The starting design was a 63-residue, three-helix minibinder against a Propionibacteriaceae protein of the polyketide cyclase / dehydrase and lipid transport family. Every structure and binding verdict here came from computation, not measurement.

Target (possibly one domain of the protein): MSWTVAVAGPLPADEAWQRYADLRRWSDWSPQIRSVEASSTALVTGMTGTVRSLGPTALPFTVESVDAAARRWSWRVGIGPATVRMEHAIEARGDGCVATLTVHAPLPLAFGYAQACRPALHRLTS

Starting binder: NIFDDLSDDEIELFRRLMDPPFFEYYLKQLKKAREEIDGDDEDDEKKILEKAAAAVAAYFANR

Predicted starting complex, target first:
């Protein structure tokens, strides 16, 4: 099951993409990310790391795909039997962009998390 | 139905992904909507989620 949200903003698509592509910037725009430690500072397929959200515990992640030309990427976050896969896209729209997030999880959880991410997507595109 | 298949491990993962006060509020709003909408078909599940979405929108408007 999955849920998709989309948020439009005035930032040009390539600039918004750099906020995803440069892991050093994640804590600058995302209110839910305190820090990230990873095998790379650039977003690349196959990289692994940990992300610290608002809770006390770091969560491991694996980046499954990055397509910079299409401005799409996906990753899995979690430990063992409980993981969530997320797909991200940025599309140009006029002078700005639309950021799309698809959360693959049981629908009540995917829906709730996708809604909780809207403020971060707003900051991403602004 | 989609509300009965949630594992404790999945719930805990999402508790760690979200702001804890927001997650508890969201679970409370889902429980409320499930009590108000009697049924388990796809239309009822959609209504439950839509009702929780309105509560979520109100939550962020007050932040």
């Amino acid at each position: 099951m999955s849920w998709t949200v989309a948020v439009a903003g005035p930032l040009p698509a390539d600039e918004a993409w750099q906020r995803y592509a440069d892991l050093r910037r994640w804590s600058d725009w995302s209110p839910q990310i305190r820090s990230v430690e990873a095998s790379s500072t650039a977003l690349v397929t196959g990289m692994t790391g940990t992300v610290r959200s608002l809770g006390p515990t770091a969560l491991p992640f694996t980046v499954e795909s990055v397509d910079a030309a299409a401005r799409r990427w996906s990753w899995r976050v979690g430990i063992g039997p409980a993981t969530v896969r997320m797909e991200h896209a940025i599309e140009a729209r006029g002078d700005g962009c639309v950021a799309t997030l698809t959360v693959h999880a049981p629908l009540p959880l995917a829906f709730g998390y996708a809604q909780a991410c809207r403020p971060a997507l707003h900051r991403l595109t602004s | 139905n989609i509300f009965d298949d949630l594992s404790d491990d999945e719930i805990e993962l999402f508790r760690r992904l979200m702001d804890p006060p927001f997650f508890e509020y969201y679970l409370k709003q889902l429980k409320k909507a499930r009590e108000e909408i009697d049924g388990d078909d796809e239309d009822d599940e959609k209504k439950i989620l839509e009702k929780a979405a309105a509560a979520v929108a109100a939550y962020f408007a007050n932040r």

Binder helix 1 laid L13, F14 and L17 on a hydrophobic patch that included target strand residues L59 and V84 and helix residue Y113. The binder's N-terminal loop covered target P106 to L109, while helices 2 and 3 followed the target helix past F111 and A116.

Design 1 combined F3I, R16L and L17N. Loop residue F3 had touched target P108, R16 target L59, and L17 target L59 and Y113, with a backbone hydrogen bond to S53. For predicted binding, this was a large step backward, and no reliable pose emerged. A polar asparagine on the hydrophobic patch is a plausible cause, though it was not isolated.

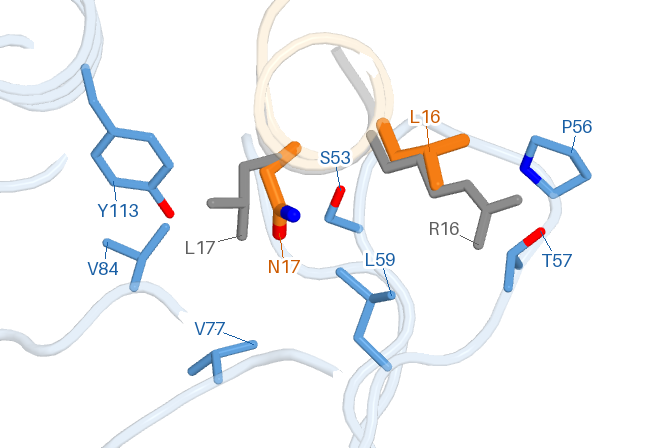
R16L and L17N near target S53, L59 and Y113, with old side chains gray, new ones orange and target residues blue. The close-ups each come from a single predicted structure, whose polar contacts are dashed; the text follows the consensus of the predictions, so the two can differ.

Design 2 made L49F in helix 3, where leucine had rested on target F111. The computed effect on binding was unfavorable. The ring reached target W3 and L107 as well as F111, but binder I2 lost target L107, so the extra bulk may have crowded a neighbor.

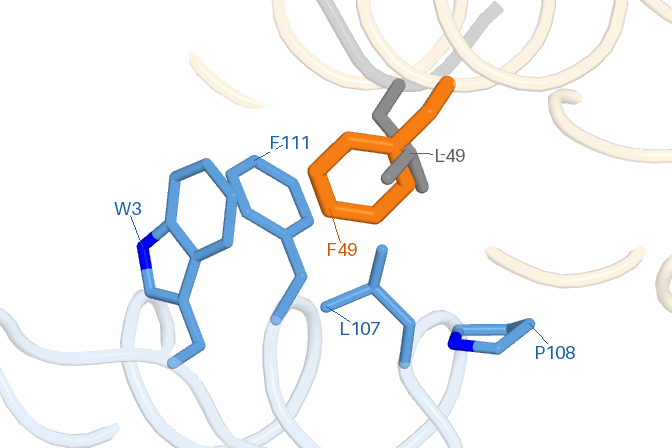
L49F beside target W3, L107, P108 and F111.

Design 3 paired R16N in helix 1 with Y59E in helix 3. R16 had leaned on target L59, while Y59 had no lasting contact. Predicted affinity rose, and this became the current lead. N16 hydrogen-bonded to target T57 and its backbone, and made backbone-to-backbone bonds with L54 and G55. Binder E59 stayed off the target, so the likelier explanation is a short amide fitting the target loop's polar groups.

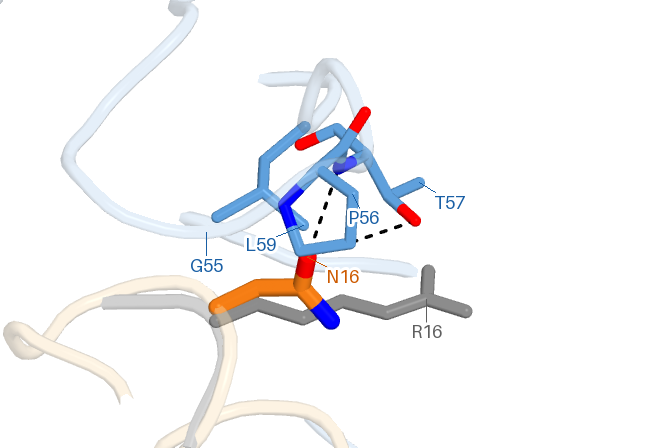
R16N with target G55, P56, T57 and L59.

Design 4 tried L13I and L49Q. L13 had contacted target L59 and A82 to V84, and L49 target L107, P108 and F111. The modelled verdict was a badly impaired binder. I13 traded target L59 for G78, while Q49 kept the same partners. Either beta branching in helix 1 or an amide on a nonpolar surface could have been responsible.

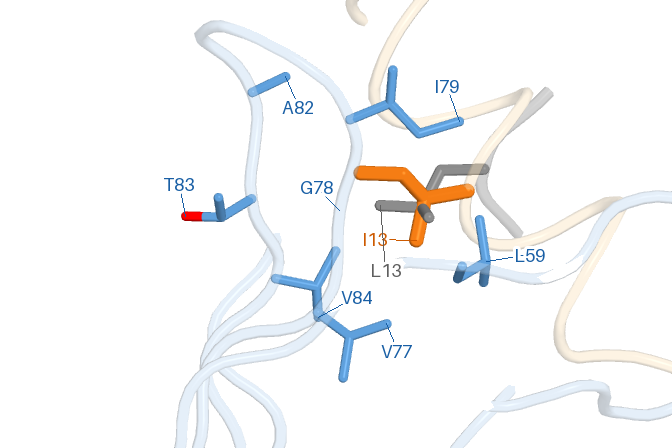
L13I among target L59, G78, A82 and V84.

Design 5 introduced P20Y in helix 2 and E50Y in helix 3. P20 had grazed target L54 and G55, and E50 target F111. Predicted binding showed neither gain nor loss, so the lead stayed. Y20 found no steady partner. Y50 settled against target W3 and F111, perhaps offset by binder Y26 losing its hydrogen bond to target G112.

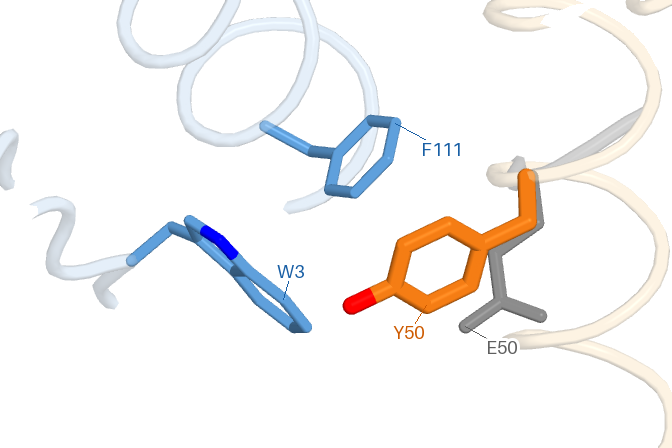
E50Y next to target W3 and F111.

Design 6 carried F3Y, R15D and F23Y. F3 had sat on target P108, R15 had brushed G55, and F23 in helix 2 had covered L109. The predicted effect was strongly unfavorable, with no trustworthy placement of the binder. Hydroxyls may be costly at those nonpolar contacts, though the charge reversal could also have mattered.

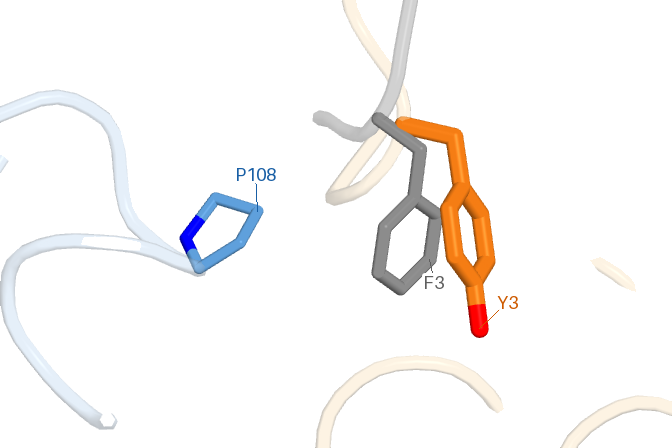
F3Y beside target P108.

Design 7 combined R15Y, L17F and D19S. R15 and loop residue D19 had skimmed target G55 and L54 respectively, while L17 lay against target L59 and Y113. Expected affinity fell. F17 kept its contacts and added target V77 and V84, and the other two stayed peripheral. The ring may have fitted poorly despite touching more.

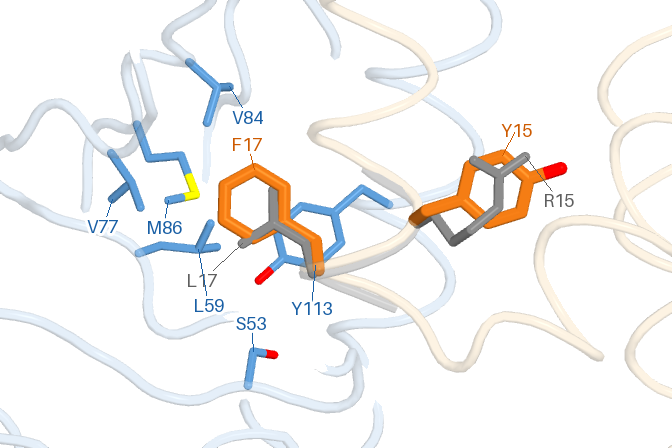
L17F and R15Y with target L59, V77, V84 and Y113.

Design 8 made L6R and L30F. Loop residue L6 had covered target P106, P108 and L109, and L30 in helix 2 had just reached P108. The prediction was a much weaker binder. F30 met target P108, but R6 held no contact and binder Y26 lost its bond to target G112. Replacing a hydrophobic anchor with a charge probably hurt.

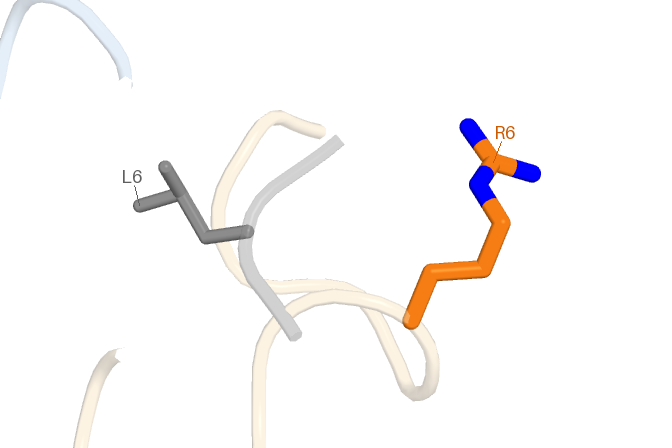
L6R, with the old binder laid onto the new pose and no target residue near enough to draw.

Design 9 brought L6S, L13V and M18E. L6 had lain on target P106, P108 and L109, L13 on the strand patch, and M18 in helix 1 on target G112 and Y113. Computed binding took a large step backward, and the pose was uncertain. All three substitutions reduced hydrophobic surface, which likely explains the loss.

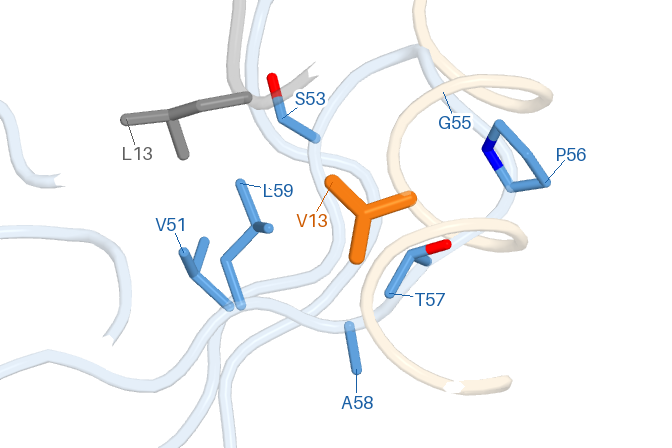
L13V laid onto the earlier design's pose, near target S53, T57 and L59.

Design 10 put D9W, F14W and L17M into helix 1. D9 had grazed target P81 and A82, F14 had contacted V84, A105, L109 and Y113, and L17 had met S53, L59 and Y113. The modelled effect was very unfavorable. W9 reached target I79 to P81 and W14 kept its partners, but M17 lost the bond to target S53, and binder L6 left target P106 and P108. Larger side chains may have shifted the binder's seating.

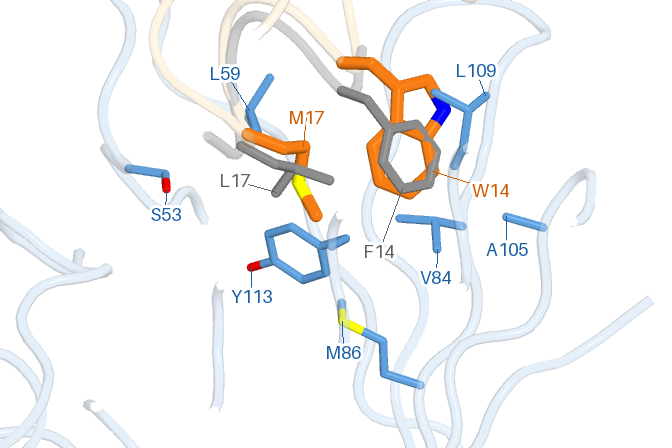
L17M and F14W among target S53, L59, V84, L109 and Y113.

Design 11 tried L13M, R15F and D19L. L13 had sat on the strand patch, with R15 and D19 at the fringe of target G55 and L54. Predicted affinity dropped sharply. M13 exchanged target T83 for V77 and G78, F15 met target P56, and L19 met L54. Binder N16 lost its backbone bond to target L54, suggesting that the new packing disturbed the loop pairing.

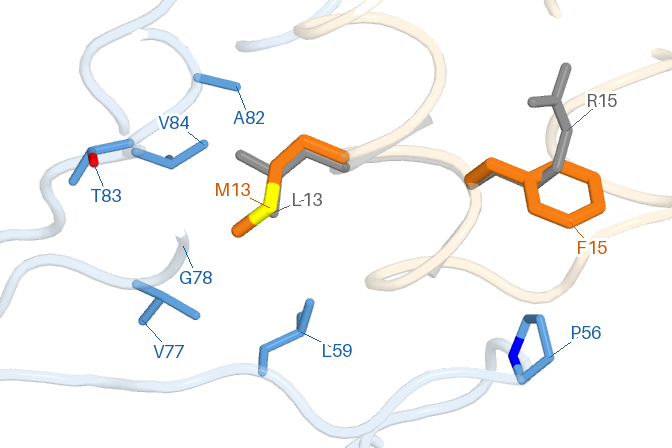
L13M and R15F with target P56, L59, V77 and V84.

Design 12 combined E10Q, D19G and L49M. E10 in helix 1 had touched target P106, D19 had brushed L54, and L49 had covered L107, P108 and F111. The computed verdict was an improved binder, which became the current lead. Those contacts hardly changed, but binder K46 gained target W3 and E50 gained F111. Flexible methionine may have let helix 3 settle, although removing two negative charges could equally have helped.

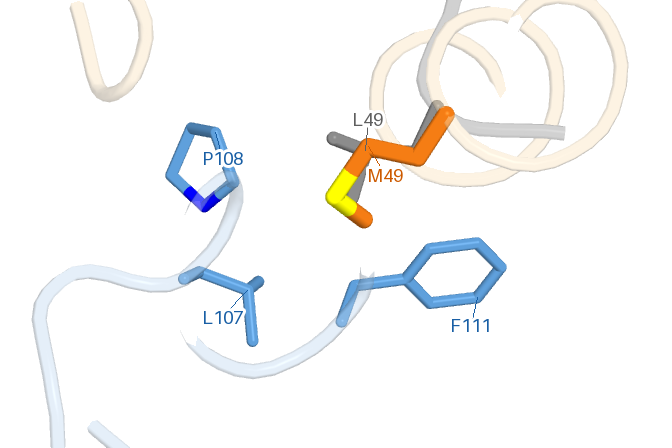
L49M against target L107, P108 and F111.

Design 13 made K46Y in helix 3, where lysine had leaned on target W3. In predicted binding it was level with the current lead and was not kept. Y46 touched target W3 and F111 while binder E50 lost F111, apparently an even trade.

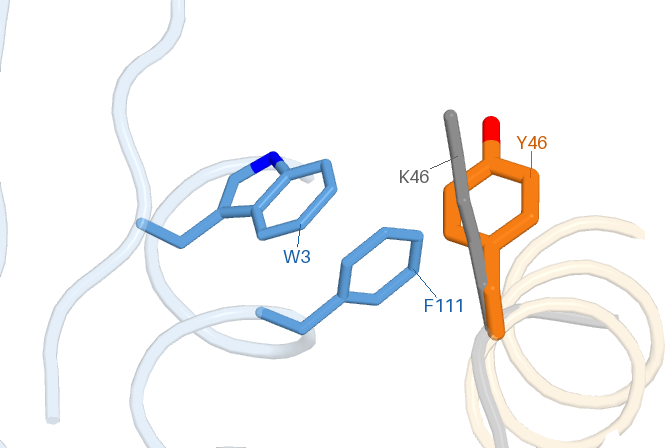
K46Y beside target W3 and F111.

Design 14 paired N16D with L17M. N16 had bonded to target L54, G55 and T57, and L17 had rested on L59 and Y113. The expected effect on binding was unfavorable. D16 kept the bonds to target G55 and T57 but not L54, and M17 picked up V84. Both left target L59, which may have loosened this end of helix 1.

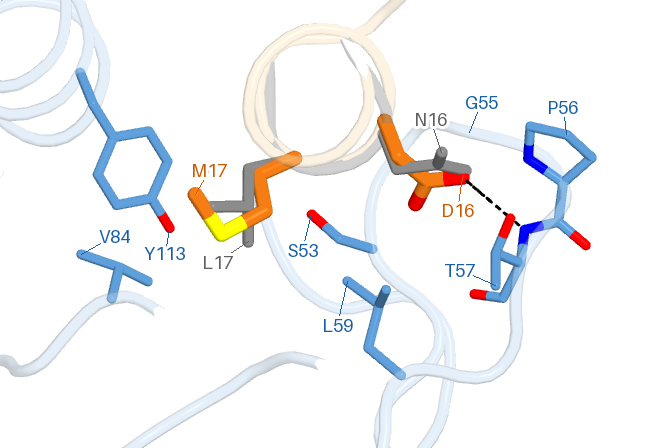
N16D and L17M near target G55, T57, L59, V84 and Y113.

Design 15 tried I2V and Q10D. Loop residue I2 had contacted target L107 and P108, and Q10 target P106. Modelled affinity held steady, and the lead was unchanged. V2 kept both partners and added target M1, while D10 made only glancing contacts. Both sites seemed to tolerate shorter side chains.

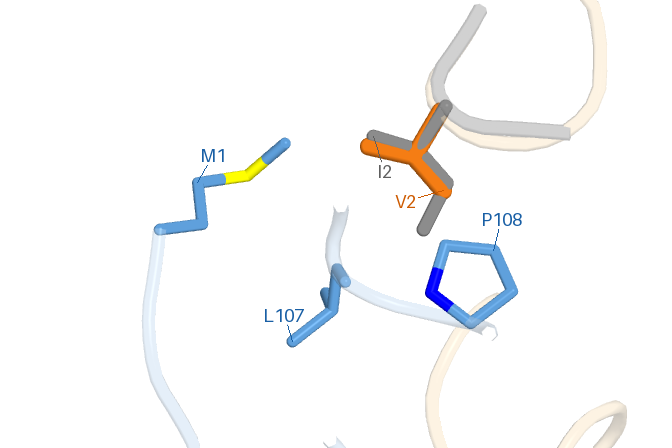
I2V with target M1, L107 and P108.

Design 16 made A53F in helix 3, where alanine had scarcely reached target F111 and Q115. The prediction was a better binder, and it became the current lead. F53 lay across target G112, Q115 and A116, though binder F22 lost A116. The ring probably filled the space left by the small glycine and alanine on the target helix.

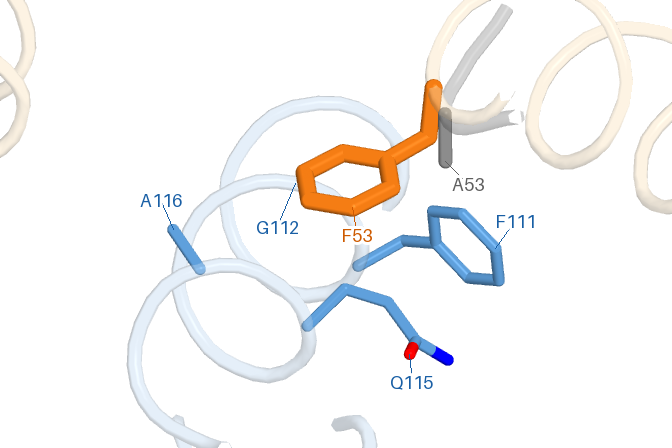
A53F against target F111, G112, Q115 and A116.

Design 17 combined I2V and K47A. I2 had touched target M1, L107 and P108, while K47 in helix 3 had no regular partner. Predicted binding neither gained nor lost, and the lead stood. V2 gave up only target M1 and A47 stayed clear of the target, suggesting that little of importance had changed.

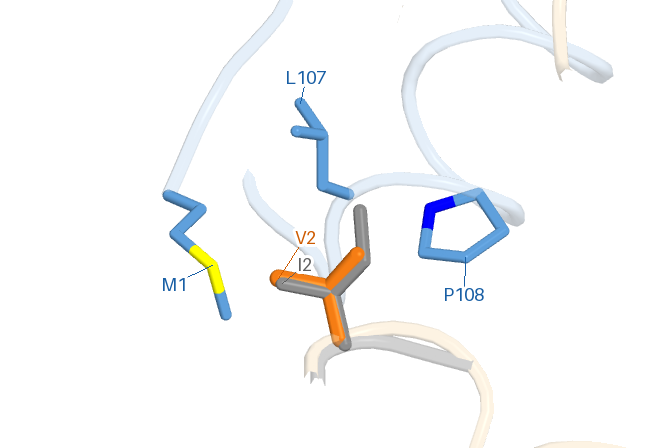
I2V near target M1, L107 and P108.

The best overall was design 16, carrying E10Q, R16N, D19G, L49M, A53F and Y59E. It had a confidently modelled interface and was predicted to bind far better than the start.

Final binder: NIFDDLSDDQIELFRNLMGPPFFEYYLKQLKKAREEIDGDDEDDEKKIMEKAFAAVAAEFANR

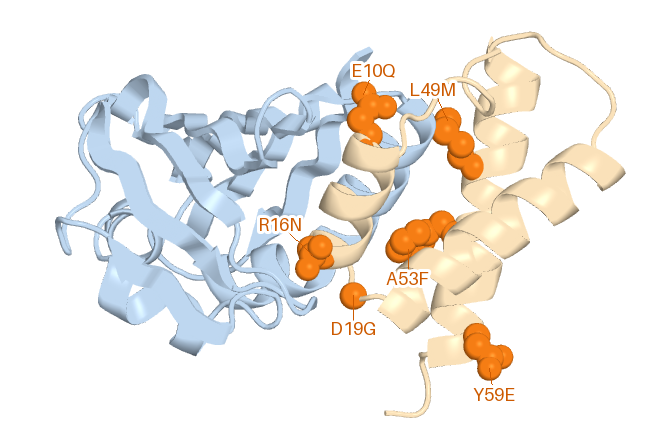
The whole final complex, with the target pale blue, the binder pale orange and side chains that differ from the start as orange spheres.

For this target, the predictions favored a hydrophobic core of binder L13, F14, L17 and M18 over target L59, V84 and Y113, with binder F3, L6 and F23 covering target P106 to L109. Around that core, they favored asparagine at binder position 16 to hydrogen-bond with the target's L54 to T57 loop, methionine at 49 against target F111, and phenylalanine at 53 over target G112 and A116. Only A53F was shown to help on its own. Binder positions 2, 10, 20, 46, 47 and 50 tolerated the substitutions tried.

The predictions argued against a ring at binder position 49, polar groups at the hydrophobic anchors, and reshaping L13, F14 or L17, although only the first was tested alone. Extra contacts were a poor guide to predicted binding, particularly when they came at the cost of existing packing or backbone hydrogen bonds.